# Side-chain changes in a nanobody against a response regulator receiver domain

The target was a response regulator receiver domain-containing protein from Bacillota.

Target sequence: MKILYIEDELDKANQVKMAITNYLNDVDVCIKMSYTTGIIAIKKNCYDVILIDMSLPLYDVKYDSDEDNDFETFAGIDIMKEMDRIGNKTAVIVITAFDVLGKNDKQVNIKQLDKDIKNEFGNQYLGIVQYDSSSLEWHQILINYIKKVHDENITSR

Starting nanobody, numbered sequentially along the chain: QVQLVESGGGVVQTGDSLMLSCTVSGHISKFSSKGWFRQTPRKQREFVAAIDNYIGSTIYGNSVKGRFTVSRDNAKNMVYLRMNSLKPEDTAVYFCAVLLSIFGRDDLLSNVEYWGQGTQVTVSS

Predicted structure:
């Protein structure tokens, strides 16, 4: 099974990758750390499932200041829009550390976001996982979504 | 079928303010964006401003930053453009647009799904 994980927070990325590899055998997890590198990977490769954080920078942060690097709270939705535009039907799971996304008067809670994404993207979107570095409850939720993709791939063959 | 109808264009003086409105009829995605482009007779349509429908993030063209404000009303399916400190260079036909996305796009013009018919704005010196 080949997984693409688009996430810019290194500690979260490592914890999520470790959870996947500890519970599942024969899984390859590729990490991209920006909207742009994530989209390039989606266009160049085939994945069984894509894991997406909502808040991502436009480009990778490498050498210079990030003053030219846009950051979008809902970049994960923009990735799913691009996948839909190009006809990429790979299953998507959203992983976020927040119970409310956005800022100031432009906030949306996780339950409403999950409903709105499901309504827009249908069965391609599997669900949302709330990451919490102080608990393990999100592990089983994430693994159950990934196993659902694996079981459907075997059954459809 | 999606239709966009602009209103509020007209003739004003340099330094004046003007507000454009656009009503969008038909179904559009909650995750789409609404915005404004403008065109003079010899040029391609220029991006002016856009607002995301879902959380209301905004972007502006460099020539209008600090002078123009884009806003929306999702309940009425409308987008607005408040234009302050108008200059003769702002004279153009202004088009309402529905965009697929505003994040990470080099060419916002290629992202337009639906266009309005346009409304003329003329700024006298």
């Amino acid at each position: 099974m080949k997984i693409l994980y688009i996430e810019d927070e290194l500690d979260k990325a490592n914890q999520v990758k470790m959870a996947i590899t500890n519970y599942l055998n024969d899984v390859d997890v590729c990490i991209k750390m920006s909207y742009t590198t994530g989209i390039i990977a989606i266009k160049k490769n085939c994945y069984d499932v894509i894991l997406i954080d909502m808040s991502l920078p436009l480009y990778d942060v490498k050498y210079d200041s990030d003053e030219d690097n846009d950051f979008e709270t809902f970049a994960g939705i923009d990735i799913m829009k691009e996948m839909d535009r190009i006809g990429n039907k790979t299953a998507v799971i959203v992983i976020t550390a927040f119970d409310v996304l956005g800022k100031n008067d432009k906030q949306v809670n996780i339950k409403q976001l999950d409903k709105d994404i499901k309504n827009e993207f249908g069965n391609q979107y599997l669900g949302i996982v709330q990451y919490d570095s102080s608990s393990l409850e999100w592990h089983q939720i994430l693994i159950n979504y990934i196993k659902k993709v694996h079981d459907e791939n075997i059954t459809s063959r | 079928q999606v239709q966009l109808v602009e209103s509020g264009g007209g003739v004003v003086q340099t330094g004046d303010s003007l507000m454009l409105s656009c009503t969008v009829s038909g179904h559009i995605s909650k995750f789409s964006s609404k915005g404004w482009f403008r065109q003079t007779p010899r040029k391609q349509r220029e991006f002016v401003a856009a607002i995301d429908n879902y959380i209301g993030s905004t972007i502006y063209g460099n020539s209008v930053k600090g002078r123009f404000t884009v806003s929306r009303d999702n309940a009425k399916n409308m987008v607005y453009l408040r234009m302050n400190s108008l200059k003769p260079e702002d004279t153009a036909v202004y088009f309402c647009a529905v965009l697929l996305s505003i994040f990470g796009r080099d060419d916002l013009l290629s992202n337009v799904e639906y266009w309005g018919q346009g409304t003329q704005v003329t700024v006298s010196s």

All structures and binding effects described here were computed, and none was measured.

## 1. F31Y+S32L

The predicted effect of F31Y+S32L on binding was strongly unfavorable, so the starting design remained the reference, the best design so far. In the binder's CDR1 loop, Phe31 had rested against the target's helical residues Ile77, Asp116, Ile117 and Glu120, while Ser32 only grazed target Lys81. The mutant could not be placed reliably, and neither change could be blamed alone.

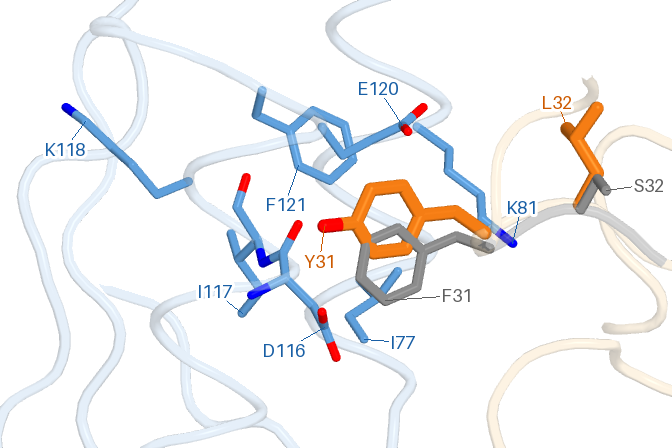
F31Y+S32L laid onto the reference pose near target Ile77, Lys81 and Ile117, with old side chains gray, new ones orange and target residues blue. The close-ups each come from a single predicted structure, whose polar contacts are dashed; the description keeps to bonds found in a majority of the models.

## 2. K30L+Y54G

Compared with the reference, K30L+Y54G was predicted to reduce affinity sharply. Binder Lys30 had formed a salt bridge with target Asp116, and Tyr54 in CDR2 had hydrogen-bonded to the same aspartate while contacting target Phe74, Val108 and Leu113. Removing both the charge and the ring probably explained why no convincing complex emerged.

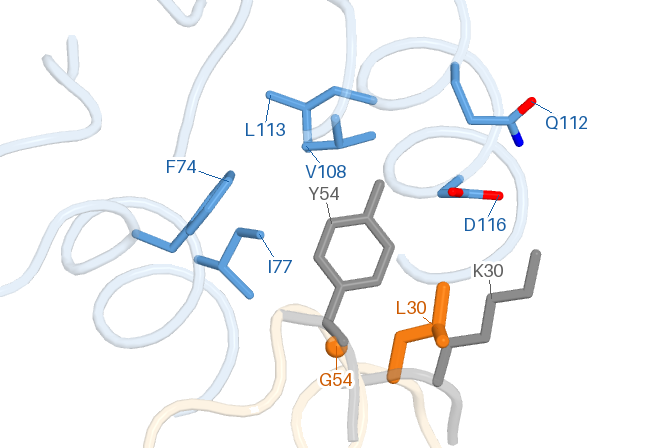
K30L+Y54G laid onto the reference pose, with target Phe74, Val108, Leu113 and Asp116.

## 3. G56A

In the G56A mutant, predicted recognition of the target was essentially intact. The backbone of Gly56 in CDR2 had hydrogen-bonded to target Lys106, which alanine only brushed. That bond seemed to matter little, and glycine stayed.

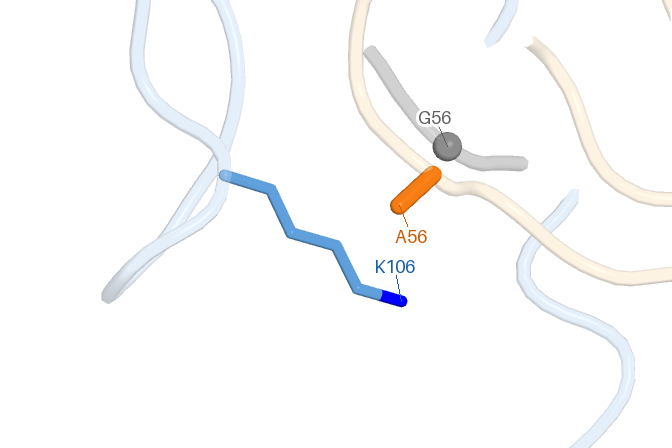
G56A beside target Lys106.

## 4. S101T+F103N

Within the binder's CDR3, S101T+F103N had a roughly neutral influence on modelled binding and was not adopted. Thr101 kept serine's hydrogen bond to target Asp78 and added packing there. Asn103 also touched Asp78 but lost phenylalanine's contacts with target Tyr35, Leu58, Glu72 and Ala75. A new hydrogen bond from binder Ser57 to the target's Glu72 backbone may have helped compensate.

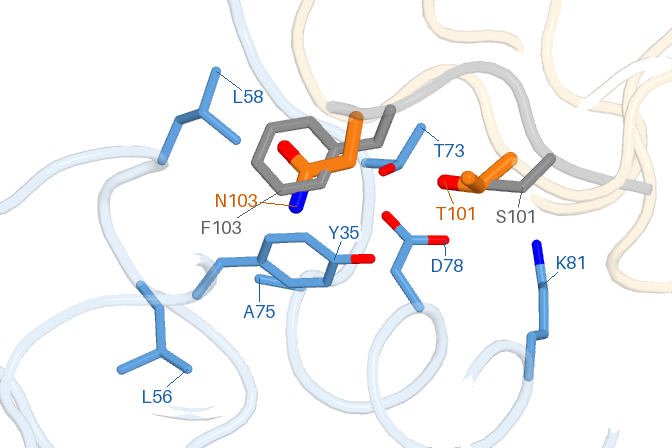
S101T+F103N near target Tyr35, Leu58 and Asp78.

## 5. K30F+I55L

The binding prediction for K30F+I55L was a loss. Binder Phe30 lay against target Asp116 but could not replace lysine's salt bridge. At binder position 55, leucine kept target Phe74 and exchanged Lys106 for Glu72. The missing charge pair was a plausible cause, although the changes were not separated.

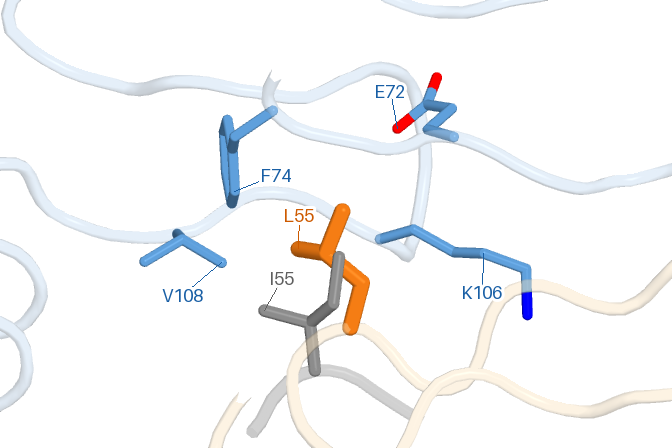
I55L with target Glu72, Phe74 and Lys106.

## 6. F31K+F103N

With F31K+F103N, recognition was expected to deteriorate severely. Two binder rings disappeared, one from target Ile77 and Ile117 and the other from Tyr35 and Leu58, and no dependable pose remained. Since Asn103 had been tolerated in mutant 4, suspicion fell on placing a charged lysine in the partly hydrophobic site of Phe31.

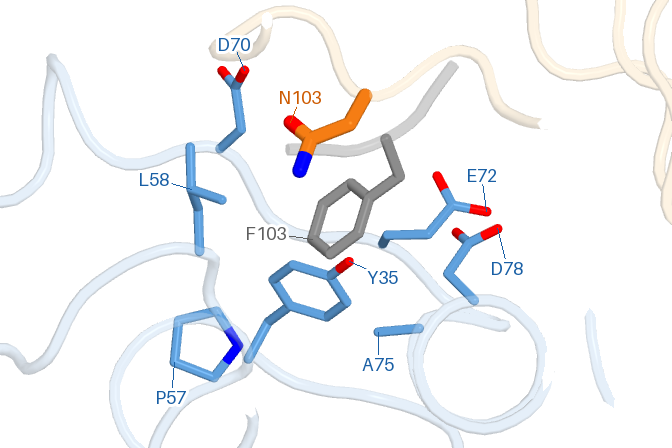
F103N laid onto the reference pose, with target Tyr35, Leu58 and Asp78.

## 7. L100K

The computed effect of L100K on binding was favorable, and this mutant became the reference. Both residues at this CDR3 position hydrogen-bonded to target Lys81 through their backbone, so the contacts did not explain the gain.

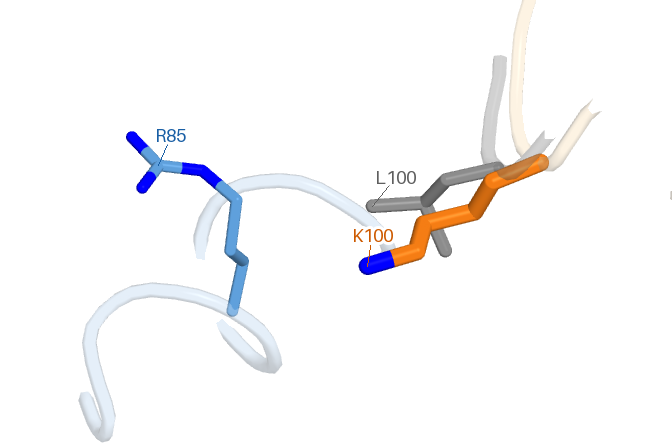
L100K beside target Arg85.

## 8. F31Y

Relative to the new reference, F31Y was predicted to reduce affinity. The binder took a different pose, with Tyr31 leaving target Ile77 and Ile117 to lie against Lys81, Asp84 and Arg85 and hydrogen-bond to Asp84. Tyrosine adds only a hydroxyl, which suggested that the original site accommodated extra size or polarity poorly.

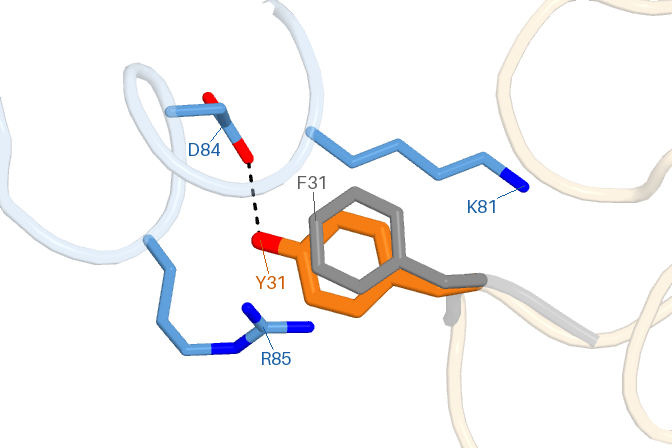
F31Y with the old binder laid onto the new pose, near target Lys81, Asp84 and Arg85.

## 9. I102T

In the I102T mutant, modelled recognition was about the same, and the reference stood. Binder Ile102 had touched Phe71 in a target loop, whereas the smaller, polar threonine found no lasting partner. Binder Phe103 meanwhile picked up target Asp70. The isoleucine contact appeared dispensable.

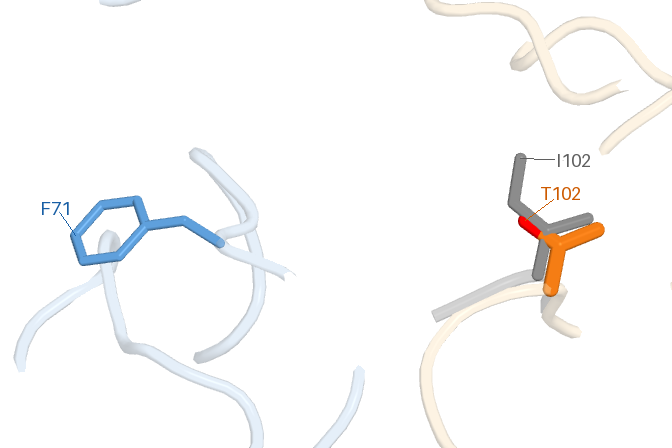
I102T beside target Phe71.

## 10. F31K+F103Y

Across CDR1 and CDR3, F31K+F103Y strongly disfavored predicted binding and left the pose uncertain. Binder position 103, previously against target Tyr35, Leu58 and Phe71, stayed aromatic this time. Lys31 was the change shared with mutant 6 and again the likelier culprit, though it was not isolated.

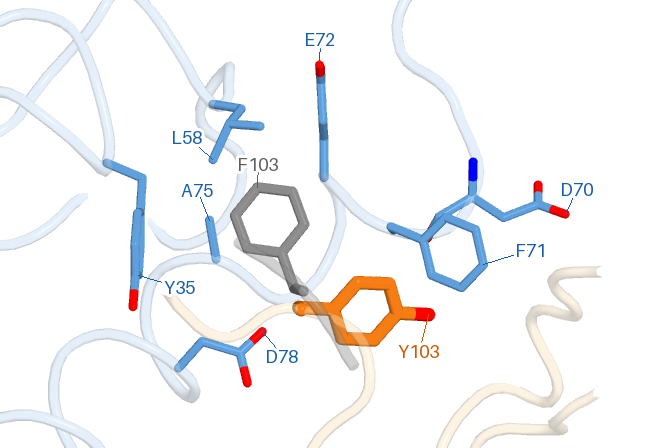
F103Y laid onto the reference pose, with target Tyr35, Leu58 and Phe71.

## 11. I102L+F103R

For I102L+F103R, the binding prediction was essentially unchanged, and neither change was kept. Binder Leu102 lost hold of target Phe71. Arg103 still lay against target Tyr35, Leu58 and Ala75, adding a salt bridge to Asp78 and hydrogen bonds to Thr73 and the Asp70 backbone. The cost of stripping water from these polar groups may have offset the new bonds.

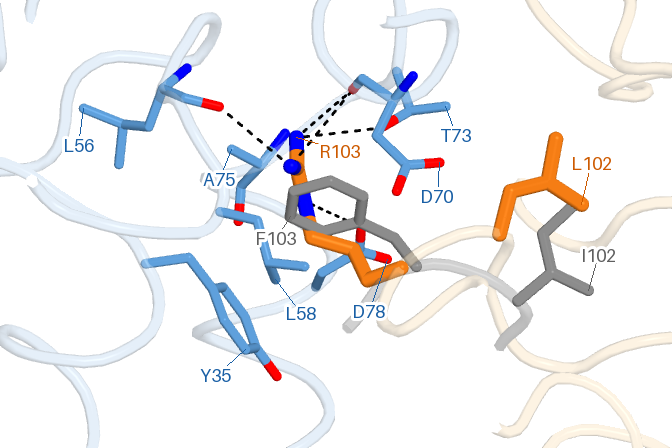
I102L+F103R with target Tyr35, Asp70, Thr73 and Asp78.

## 12. F31Y+S32Q

Once F31Y+S32Q was made, predicted recognition deteriorated greatly. As in mutant 1, no trustworthy pose replaced the one that had seated binder Phe31 on target Ile77 and Ile117. F31Y alone had cost less, suggesting that a larger residue at binder position 32 added harm, perhaps by reshaping CDR1, since serine had hardly reached the target.

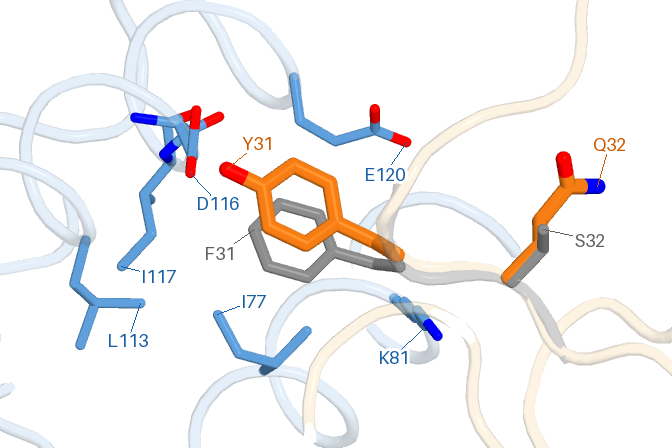
F31Y+S32Q laid onto the reference pose, with target Ile77, Lys81 and Ile117.

## 13. K100W+S101L

The predicted effect of K100W+S101L on binding was favorable, and both changes entered the reference. Binder Trp100 kept the backbone hydrogen bond to target Lys81, added a bond to that residue's own backbone, and packed against Lys81, Glu120 and Phe121.

Binder Leu101 traded serine's hydrogen bond to target Asp78 for packing along Asp78, Lys81 and Glu82. Charged helical residues also offer nonpolar carbon surface, and covering it may have outweighed the loss of contact between binder residues 102 and 103 and target Phe71.

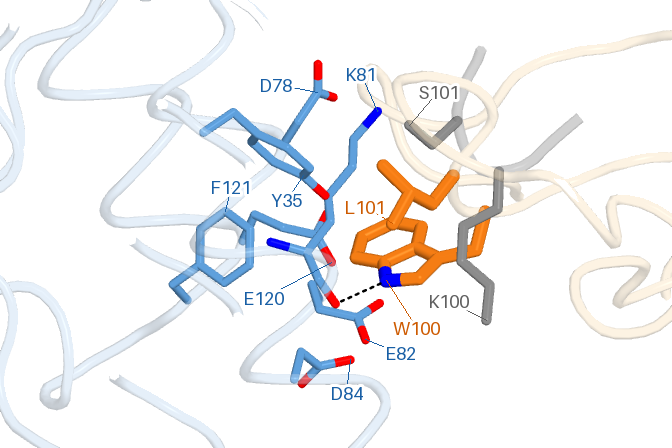
K100W+S101L with target Asp78, Lys81, Glu82, Glu120 and Phe121.

## 14. F103Y+G104S

Against this reference, F103Y+G104S was predicted to lower affinity. Binder Phe103 had packed against target Tyr35, Leu58, Glu72 and Asp78, but Tyr103 only skimmed the surface, as did both glycine and serine at 104. The pose shifted, and binder Trp100 lost target Glu120 and Phe121. Either the added hydroxyl or the loss of glycine's flexibility could have displaced CDR3.

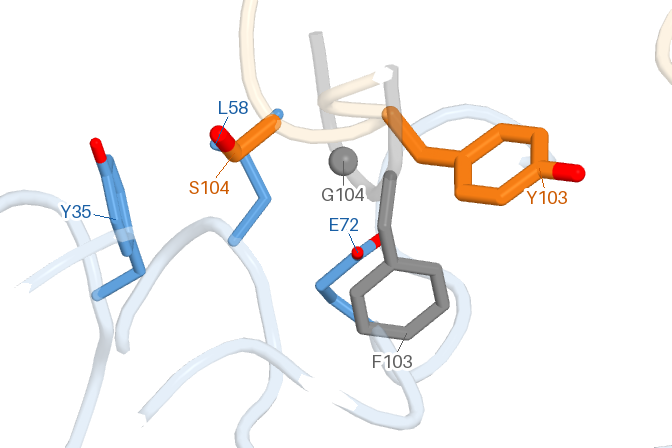
F103Y+G104S with the old binder laid onto the new pose, near target Tyr35, Leu58 and Glu72.

## 15. W100K

In the W100K mutant, computed recognition was poorer, so tryptophan stayed. Binder Lys100 gained a salt bridge to target Asp84 but gave up the ring's packing against Lys81, Glu120 and Phe121 and the bond to the Lys81 backbone. Because binder Leu101 remained, this reversal showed that tryptophan made its own contribution.

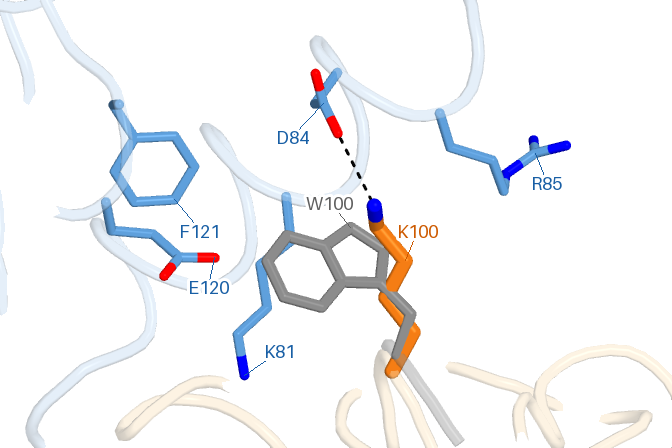
W100K with target Lys81, Asp84, Glu120 and Phe121.

## 16. I55L+F103V

Within CDR2 and CDR3, I55L+F103V favored predicted binding and became the reference. Binder Leu55 reached target Thr73 as well as Phe74, and binder Ser57 gained target Phe71. The smaller Val103 kept target Tyr35 and Asp78 while releasing Leu58 and Glu72. The two loops may have settled better together, but neither change could be credited alone.

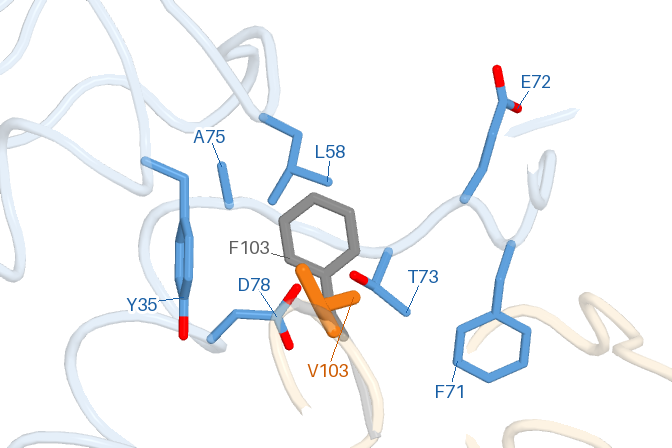
F103V with target Tyr35, Leu58, Glu72 and Asp78.

## 17. Y54W+L55Q

With Y54W+L55Q, recognition was expected to worsen drastically, and the reference was retained. Binder Tyr54 and Leu55 had together covered target Thr73, Phe74, Val108 and Leu113, but the mutant found no reliable placement. Tryptophan is bulkier and lacks tyrosine's hydroxyl for bonding to target Asp116, while glutamine is polar, so either might have spoiled the fit.

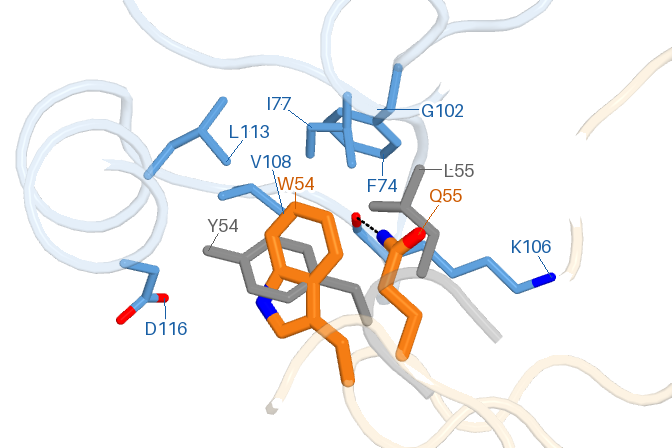
Y54W+L55Q laid onto the reference pose, with target Phe74, Val108, Leu113 and Asp116.

## The final design and what the target favored

The best design was mutant 16, which carried I55L+L100W+S101L+F103V relative to the start. It was predicted to bind far better than the starting nanobody, with moderate confidence in its interface.

Final sequence: QVQLVESGGGVVQTGDSLMLSCTVSGHISKFSSKGWFRQTPRKQREFVAAIDNYLGSTIYGNSVKGRFTVSRDNAKNMVYLRMNSLKPEDTAVYFCAVLWLIVGRDDLLSNVEYWGQGTQVTVSS

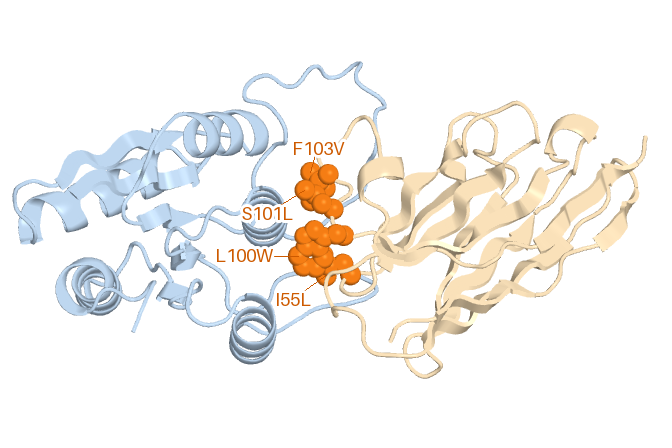
The final complex, with the target pale blue, the binder pale orange and side chains that differ from the start as orange spheres.

The predictions favored keeping binder Phe31 against target Ile77 and Ile117, with binder Lys30 and Tyr54 both bonded to target Asp116 and the tyrosine ring on Phe74, Val108 and Leu113. In CDR3, they favored tryptophan at 100, spanning target Lys81, Glu120 and Phe121. Aliphatic side chains at binder positions 55, 101 and 103 completed the best interface, although each arrived in a paired change, and 103 also tolerated asparagine or arginine in other pairs.

The predictions disfavored every mutant that replaced binder Phe31, even with tyrosine alone. Paired changes also cautioned against replacing Lys30 or Tyr54, enlarging Ser32, or combining Tyr103 with Ser104. New salt bridges did not ensure a predicted gain, and the favored binder combined well-fitted nonpolar side chains with its original polar bonds to target Lys81, Asp116 and Glu120.